# Substitutions in a minibinder against bacterial adenylosuccinate synthetase

The site on bacterial adenylosuccinate synthetase posed a mixed chemical problem. It combined a β-strand with backbone groups available for hydrogen bonding, a largely nonpolar helical surface, and polar and charged loops. A binder had to cover the nonpolar side chains while replacing the hydrogen bonds that buried polar groups would otherwise make with water.

Target sequence: MIISVKSKSLSNVCTSIDEVLGVAKAYTTRVGGGPFPTELEDATGEMLREHGGEYGATTGRARRCGWLDLIVLKHAVRVNGLTGLVITKLDVLDGLDGVSVCVGYRYGGKVLTEFPKEMTILEQCQPVYEQFDGWRGTAGVRDFQKLPDNAKAYLKMIEERLNVPIVIVSTGQDRDDTVFLKDLR

Starting binder of 63 residues: QDLLFSPDAKELVEEYVEEFRKSDDDYKTVETDEYTIELEKNDEGIYVNFEEDDFGLLFIFNR

Co-folded model of the target and the binder:
Amino acid sequence: MIISVKSKSLSNVCTSIDEVLGVAKAYTTRVGGGPFPTELEDATGEMLREHGGEYGATTGRARRCGWLDLIVLKHAVRVNGLTGLVITKLDVLDGLDGVSVCVGYRYGGKVLTEFPKEMTILEQCQPVYEQFDGWRGTAGVRDFQKLPDNAKAYLKMIEERLNVPIVIVSTGQDRDDTVFLKDLR
Amino acid sequence: QDLLFSPDAKELVEEYVEEFRKSDDDYKTVETDEYTIELEKNDEGIYVNFEEDDFGLLFIFNR
């Protein structure tokens, strides 16, 4: 899905625009192998895969699916210098009773809040979850005011925990199924 | 490690943008085993969606 983003900053029409937006689903997927602390191998993971269409476009291979991982995202914010976030496939989470979000990694007797540098540590991490109430009715929404309160709370939590604004939310496969929260500079 | 976890992603994208800027195309897709890059020209600039595994970057350059 291509997300069209427009800058309305007066300086950006005549100069290079150096916005770097992180584009993340409202949940986590992986194509490759390797440690995936929030991976779901149960009915919920299968629901994410089915509803999200989480199969390779040409290969048809199933993607690994799981809950959102703020530790990975916080690392991505830092190393890429993200100036904002685009959250996609929020509609895939519609209808769940609750949504879990990984806010830390349990490793030994400690809870890590930073992404570990070594793969061997990551392999032994267990996700620490916070629970959020579920919602219905984000699919096809194009106006922020029409998003359910619980979906807004979920988005606000992501924004607050990562300390980076969410500027766009995608709510469907149609490129017009897009909620704009902030103009880009 | 993945390009999304290092600053090298922007450098790679910039190389594709320079070629794309010189072309007459309004849209281009590059797919590899490791990443996908989608480039689009419009009146506001050049928008680049870089996707690797679970995460994406959206870059915005002048046309």

All structures and binding outcomes were computed, and none was measured.

In the starting model, the binder's fourth strand paired with the target, Gly56 bonding to target Val23 and Leu58 to target Leu21. Each trial modified the working design, meaning the best design up to that point, and was compared with it. Residues belong to the binder unless assigned to the target.

## Trial 1: Asp54 to Glu and Phe59 to Ser

Asp54 to Glu and Phe59 to Ser, placed in the starting design, shifted predicted binding unfavorably and were discarded. Loop residue Asp54 had hydrogen-bonded to target Thr29, and fourth-strand Phe59 had rested on target Val20. The variant could not be placed reliably. Lost nonpolar cover or the longer acid may have been responsible.

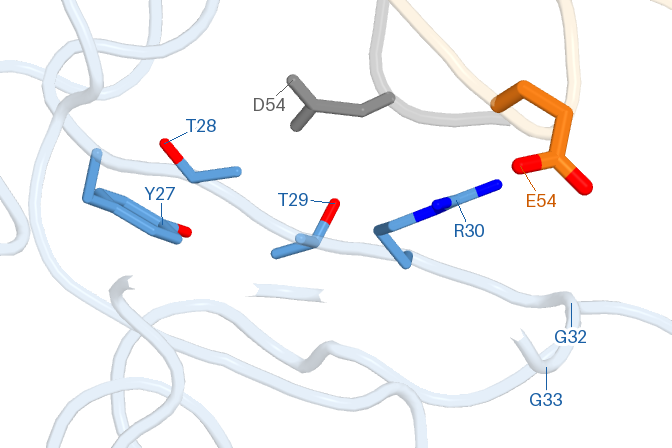
Asp54 to Glu, overlaid on the earlier pose near target Thr29 and Arg30, with the old side chain gray, the new one orange and target residues blue. Each close-up shows one of several predicted models, with close polar atoms joined by dashes; only those that persist from model to model count as bonds in the text.

## Trial 2: Phe55 to Arg and Phe59 to Asn

Given Phe55 to Arg and Phe59 to Asn, the binder was expected to bind worse, and neither was kept. On the fourth strand, Phe55 had lain against target Val23, Ala24, Leu73 and Ala76, and Phe59 against target Val20. No dependable complex emerged, plausibly because charged and polar groups are costly to bury against such residues.

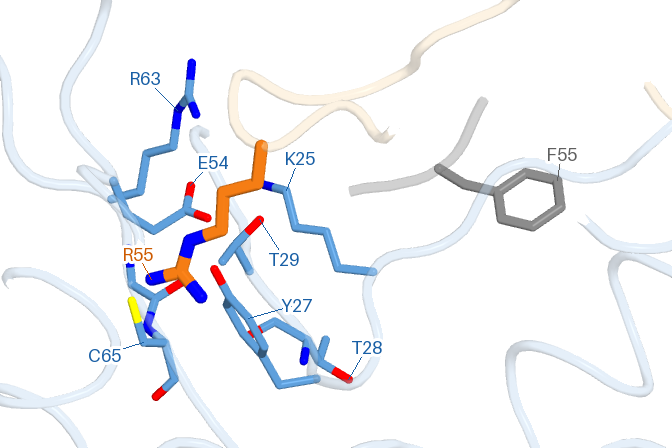
Phe55 to Arg, overlaid on the earlier pose, with target Lys25, Tyr27 and Arg63.

## Trial 3: Asp53 to Trp and Phe59 to Arg

Asp53 to Trp with Phe59 to Arg seemed to hurt modelled binding, so the starting design remained. Loop residue Asp53 had formed a salt bridge with target Arg30 and a hydrogen bond to the backbone of target Val31. The variant's position was uncertain. Loss of Phe59 from target Val20 was again a possible cause, although it was not tested alone.

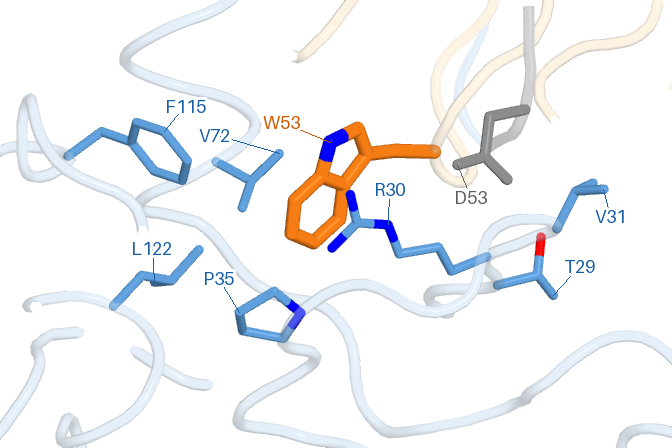
Asp53 to Trp with target Thr29, Arg30 and Val31.

## Trial 4: Asp53 to Gly, Asp54 to Ser and Leu57 to Phe

Asp53 to Gly, Asp54 to Ser and Leu57 to Phe were predicted to favor complex formation and were carried forward. The binder shifted, trading its salt bridge with target Arg30 for hydrogen bonds from the Gly53 backbone to target Lys25 and Thr29. Whereas Asp54 had bonded only to target Thr29, Ser54 made backbone bonds with both residues and also touched target Thr28. Smaller side chains probably let the loop approach more closely.

Fourth-strand Phe57 kept leucine's contact with target Asn80 and added target Val20 and Leu82. Elsewhere, Ser6 gained hydrogen bonds to target Asn80, and Tyr27 met target Arg175. No single substitution could be credited.

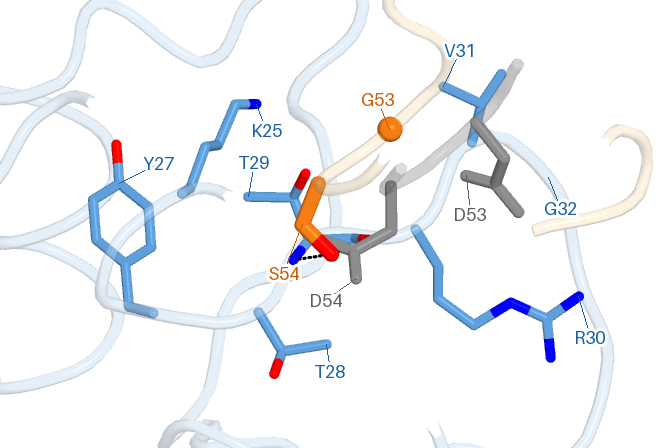
Asp53 to Gly and Asp54 to Ser with target Lys25, Thr28, Thr29 and Arg30.

## Trial 5: Ser6 to Ile

For the Ser6 to Ile variant, computed binding strength shrank sharply, and serine was retained. Ser6, in the first helix, had bonded to target Asn80 through both backbone and side chain. Isoleucine removed the hydroxyl and added bulk, but without a reliable model of the variant, the reason for so large a loss in this particular design was unclear.

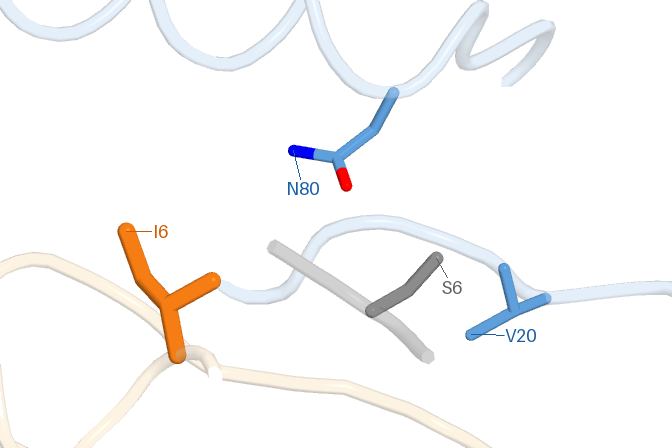
Ser6 to Ile, overlaid on the earlier pose, with target Val20 and Asn80.

## Trial 6: Tyr27 to Ala and Asp33 to Pro

Following Tyr27 to Ala and Asp33 to Pro, predicted binding was far worse, and both were dropped. First-strand Tyr27 had leaned on target Arg175, while loop residue Asp33 had hydrogen-bonded to the backbone of target Ala57, Thr58 and Thr59. No convincing arrangement was found. Proline's side chain cannot accept such bonds, although losing the tyrosine ring may also have contributed.

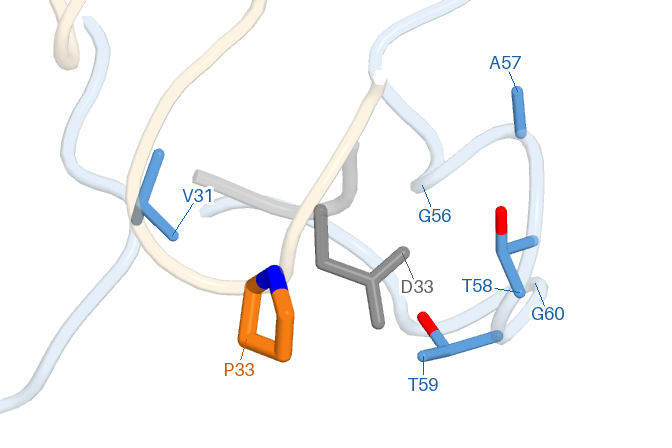
Asp33 to Pro with target Gly56, Ala57, Thr58 and Thr59.

## Trial 7: Leu3 to Ile

Leu3 to Ile shifted predicted binding favorably and entered the working design. Neither side chain at this loop position contacted the target consistently. However, Asp2 gained a salt bridge with target Arg30 and Leu4 reached target Val72, while Tyr27 left target Arg175. The benefit was presumably indirect, perhaps because β-branching altered the path of the N-terminal loop.

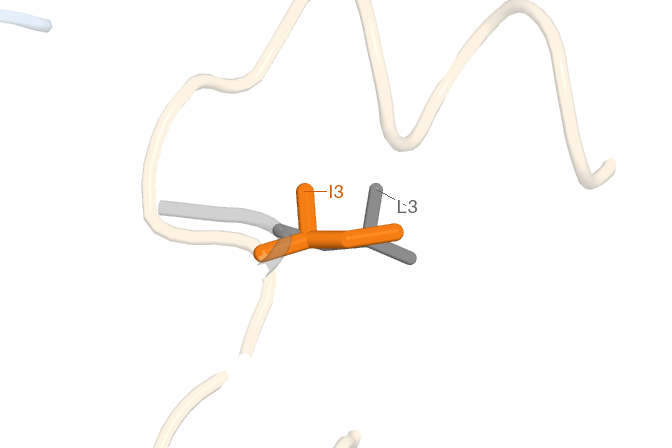
Leu3 to Ile, with no target residue near enough to be drawn.

## Trial 8: Leu4 to Gln and Glu31 to Arg

With Leu4 to Gln and Glu31 to Arg, the binder was expected to bind far worse, and the pair was rejected. Loop residue Leu4 had touched target Val72 and bonded through its backbone to target Asn80. First-strand Glu31 had only grazed target Ala57 and Thr58. The new contacts could not be resolved, and either the added polarity or the charge reversal could have been at fault.

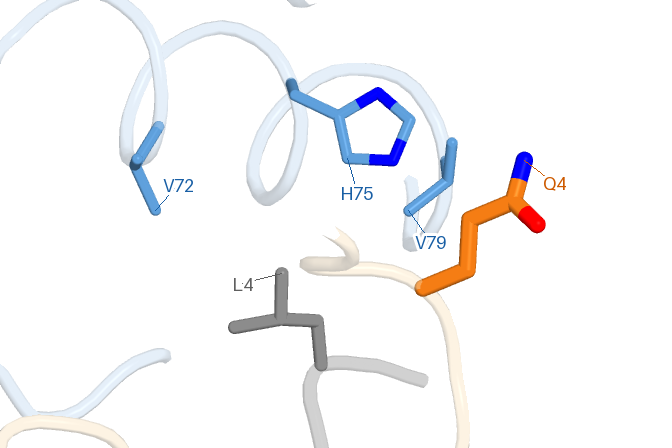
Leu4 to Gln, overlaid on the earlier pose, with target Val72, His75 and Val79.

## Trial 9: Glu31 to Lys, Glu51 to Met and Leu58 to Lys

Glu31 to Lys, Glu51 to Met and Leu58 to Lys together seemed to hurt modelled binding severely and were set aside. In the shifted complex, Lys31 only brushed target Ala57, and third-strand Met51 added target Lys25 to an existing contact with target Val23. Lys58 preserved leucine's backbone pairing and its contacts with target Leu21 and Val23, and also reached target Val86. Placing a charge among these nonpolar residues was a likely penalty, despite the added contacts.

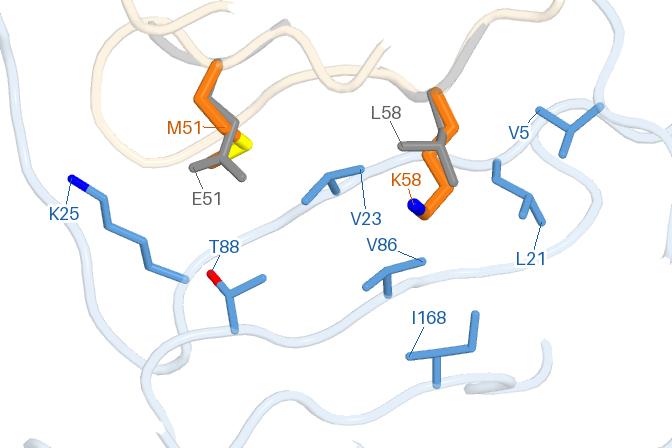
Leu58 to Lys and Glu51 to Met with target Leu21, Val23, Lys25 and Val86.

## Trial 10: Phe5 to Tyr and Glu51 to Met

Relative to the working design, Phe5 to Tyr and Glu51 to Met favored predicted complex formation, and both were adopted. Loop residue Tyr5, like phenylalanine, skimmed target Val79 and Asn80. Met51 lay on target Val23 as glutamate had, and was plausibly the better partner for a nonpolar residue. The binder also moved, bringing Ile3 to target His75 and Tyr27 to target Arg175 while Leu4 left target Val72. The two substitutions' contributions were not separated.

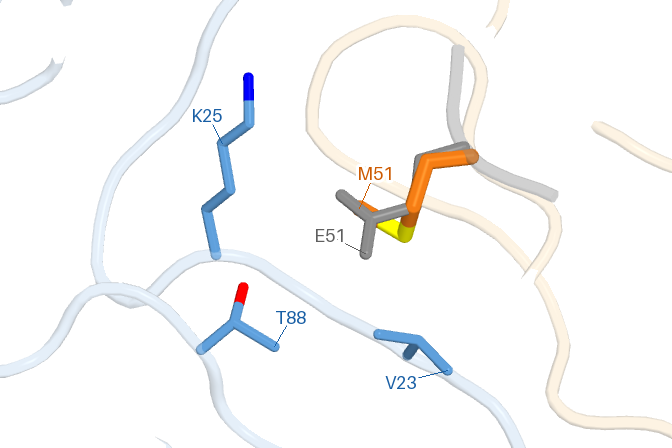
Glu51 to Met with target Val23, Lys25 and Thr88.

## Trial 11: Gly45 to Arg

For the Gly45 to Arg variant, computed binding strength stayed about the same, and the working design was unchanged. Loop residue Gly45 had lacked a consistent partner, whereas Arg45 reached target Ile17. Ile60 also met that residue, and Phe57 regained target Val20. These extra contacts brought no evident benefit.

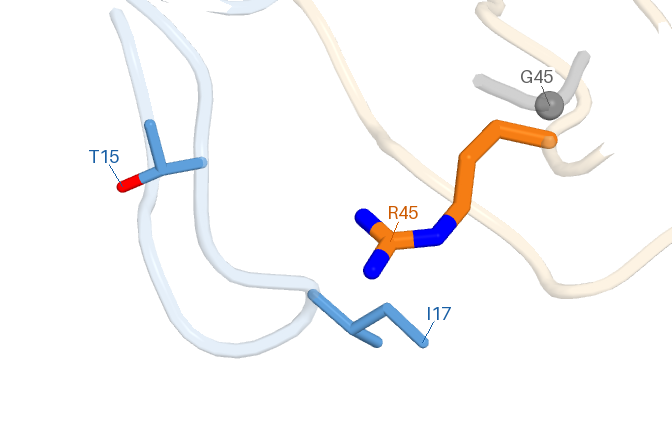
Gly45 to Arg with target Thr15 and Ile17.

## Trial 12: Glu31 to Gln, Glu40 to Arg and Phe57 to Val

After Glu31 to Gln, Glu40 to Arg and Phe57 to Val, the target was predicted to be bound far less well, and none was kept. Glu31 had touched target Ala57, second-strand Glu40 had formed a salt bridge with target Arg175, and Phe57 had covered target Asn80 and Leu82. The variant had no trustworthy placement. Charge repulsion at position 40 and valine's shorter reach were both plausible causes.

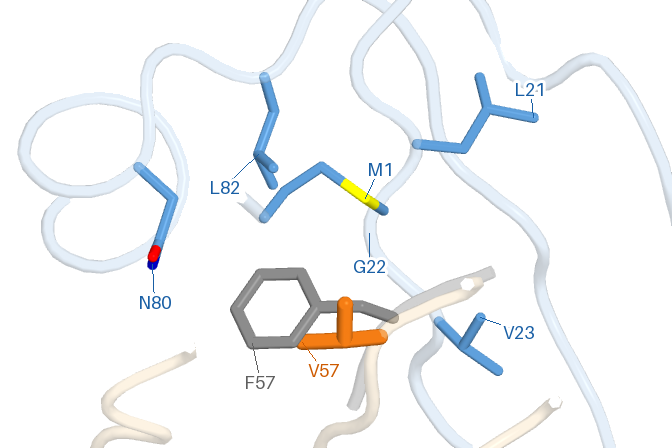
Phe57 to Val with target Leu21, Asn80 and Leu82.

## Trial 13: Tyr47 to Val and Ser54 to Thr

Tyr47 to Val and Ser54 to Thr caused a large unfavorable shift in predicted binding and were discarded. On the third strand, Val47 kept target Val5 but lost target Leu10. Thr54 still bonded to target Thr29 but lost serine's backbone pairing with target Lys25, and the salt bridge from Asp2 to target Arg30 disappeared. The extra methyl may have crowded a closely fitted loop, although reduced packing at position 47 could also have mattered.

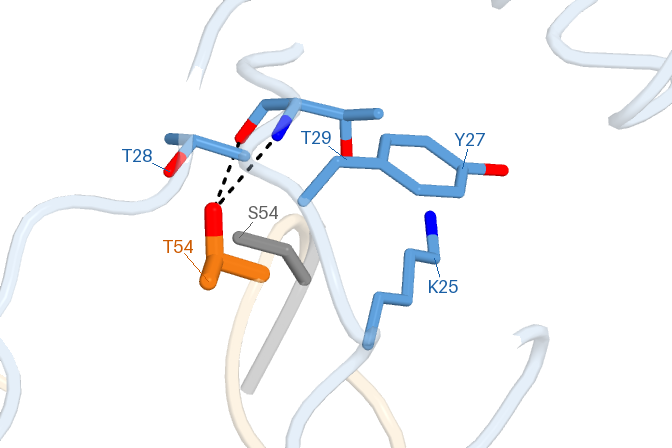
Ser54 to Thr with target Lys25, Thr28 and Thr29.

## Trial 14: Met51 to Phe and Phe55 to Ser

Given Met51 to Phe and Phe55 to Ser, the binder was expected to bind much worse, so the working design stood. Met51 had contacted target Val23, and Phe55 had spanned target Gly22, Val23, Ala24, Leu73, Ala76 and Leu82. The complex could not be modelled with confidence. Serine probably left this nonpolar patch unfilled, and a ring at position 51 did not rescue the variant.

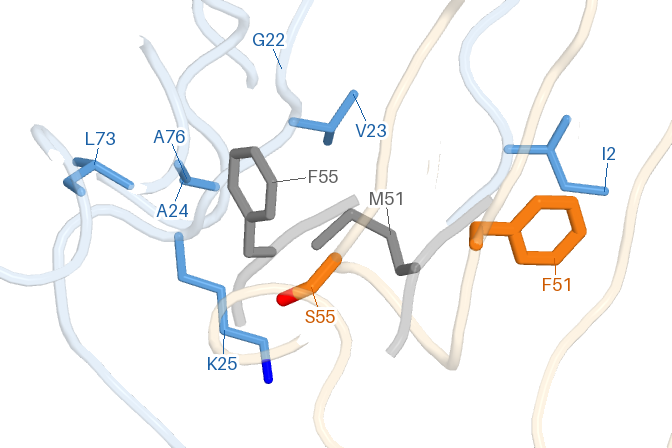
Phe55 to Ser and Met51 to Phe with target Val23, Ala24, Leu73 and Ala76.

## Trial 15: Asn49 to His

Asn49 to His seemed to hurt computed binding and was not retained. Third-strand Asn49 had lightly touched target Met1, Ile3 and Val23, and histidine pressed more closely on the latter two. Binder Leu4 regained target Val72, while binder Ile3 lost target His75. These exchanges did not clearly explain the decline.

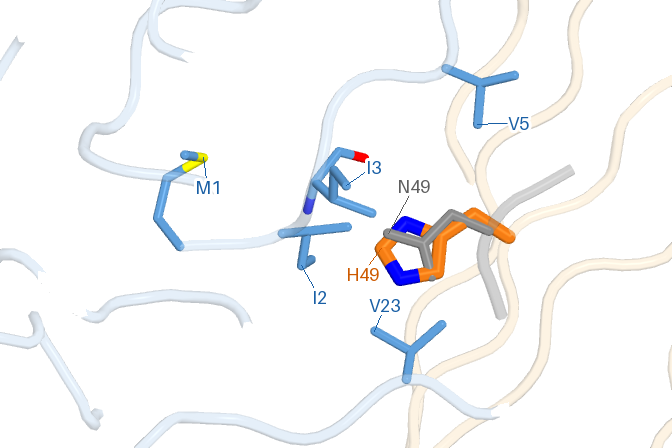
Asn49 to His with target Met1, Ile3 and Val23.

## Trial 16: Ile3 to Pro, Ser6 to Leu and Tyr27 to Trp

Ile3 to Pro, Ser6 to Leu and Tyr27 to Trp were predicted to disfavor complex formation and were dropped. Pro3 kept target His75 and added target Ala76. Leu6 preserved the backbone bond to target Asn80, by then serine's only contact. Trp27 largely lost tyrosine's contact with target Arg175, and Asp2 lost its salt bridge to target Arg30. Either loss may have outweighed the added packing.

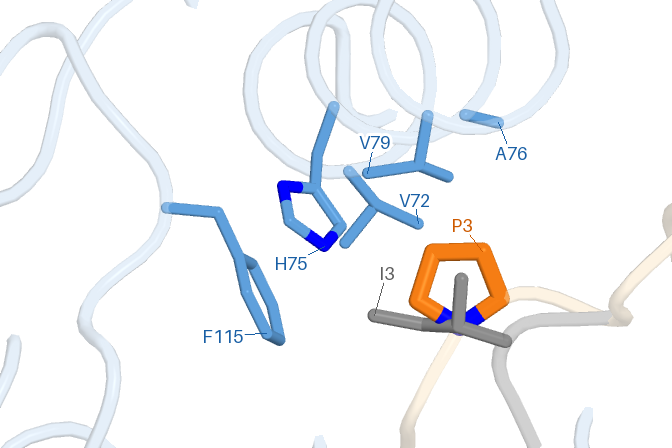
Ile3 to Pro with target His75, Ala76 and Phe115.

## Trial 17: Ser6 to Ile, Tyr16 to Lys and Asn62 to Arg

With Ser6 to Ile, Tyr16 to Lys and Asn62 to Arg, modelled binding strength grew, and all three were carried forward. Fourth-strand Asn62 had lacked a stable partner, but Arg62 formed a salt bridge with target Glu19, bonded to the backbone of target Leu184 and lay against target Arg185. Ile6 kept the backbone bond to target Asn80 and added packing there and on target Val20. Position 16, in the first helix, made no lasting contact in either form.

As the binder shifted, Gln1 replaced Asp2 at target Arg30, Phe57 regained target Val20, and Phe55 left target Gly22 and Val23. Ser6 to Ile alone had fared very poorly in trial 5, so its effect may have depended on the surrounding design or been offset by Arg62.

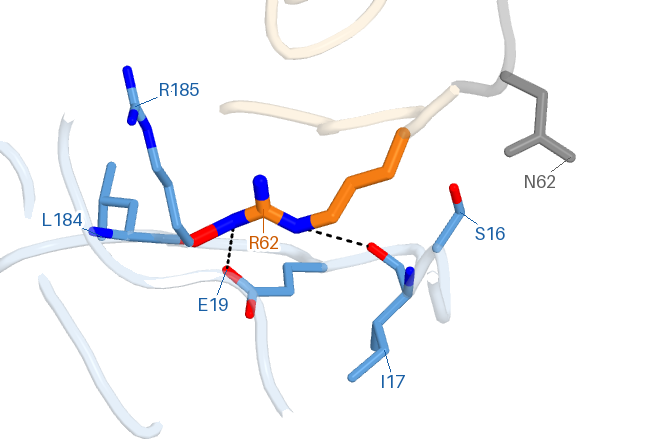
Asn62 to Arg, with the old binder overlaid on the new pose near target Glu19, Leu184 and Arg185.

## Trial 18: Asp33 to Glu

Following Asp33 to Glu, the target was predicted to be bound about as well as before, and aspartate was kept. Asp33 had engaged the target loop from Gly56 to Thr59, whereas Glu33 contacted only target Thr59, bonding to its backbone and side chain. A carboxylate anchored on that threonine appeared sufficient.

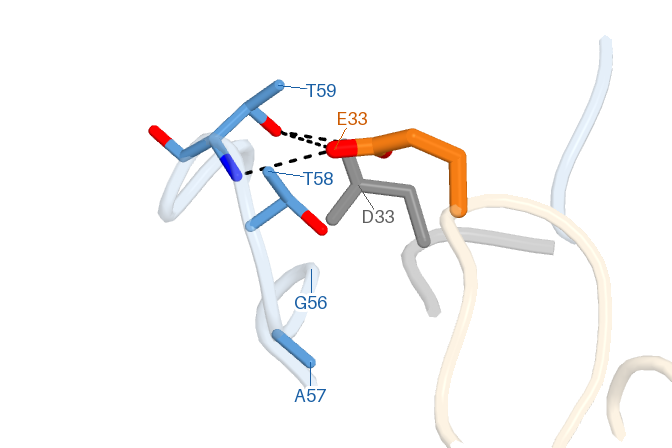
Asp33 to Glu with target Gly56, Ala57, Thr58 and Thr59.

## The final design and what the predictions favored

The best design overall came from trial 17. It had a confidently modelled interface and far better predicted binding than the start. It carried Leu3 to Ile, Phe5 to Tyr, Ser6 to Ile, Tyr16 to Lys, Glu51 to Met, Asp53 to Gly, Asp54 to Ser, Leu57 to Phe and Asn62 to Arg.

Final sequence: QDILYIPDAKELVEEKVEEFRKSDDDYKTVETDEYTIELEKNDEGIYVNFMEGSFGFLFIFRR

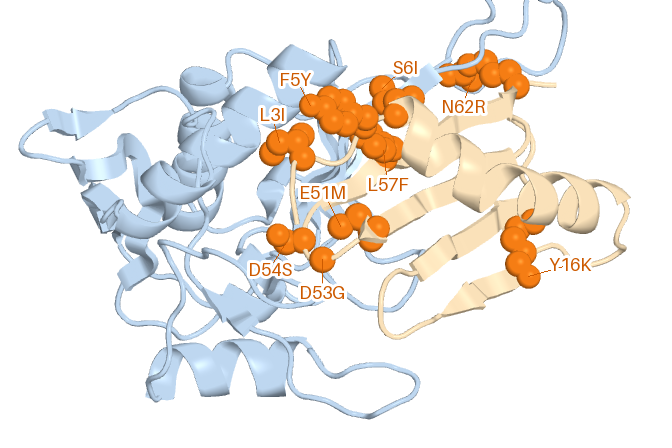
The final complex, with the target pale blue, the binder pale orange and side chains that differ from the start as orange spheres.

The predictions favored a binder strand paired through the backbones of Gly56, Leu58 and Ile60 with target Val23, Leu21 and Glu19. Large nonpolar side chains accompanied this pairing: Phe55 on target Leu73, Ala76 and Leu82, Phe57 and Phe59 around target Val20, Leu58 on target Leu21, and Met51 on target Val23. Beside target Lys25 and Thr29, the preference was for small residues, Gly53 and Ser54, that allowed backbone hydrogen bonding.

At the periphery, the models favored Ile3 near target His75, backbone bonds from positions 4 and 6 to target Asn80, either acid at position 33 against target Thr59, and Arg62 opposite target Glu19. They disfavored variants with polar or charged residues at positions 55, 58 or 59, valine at 57, larger residues at 49 or 54, proline at 33, or arginine at 40 near target Arg175. Most of these preferences were inferred from combined substitutions, and additional contacts alone did not ensure better predicted binding.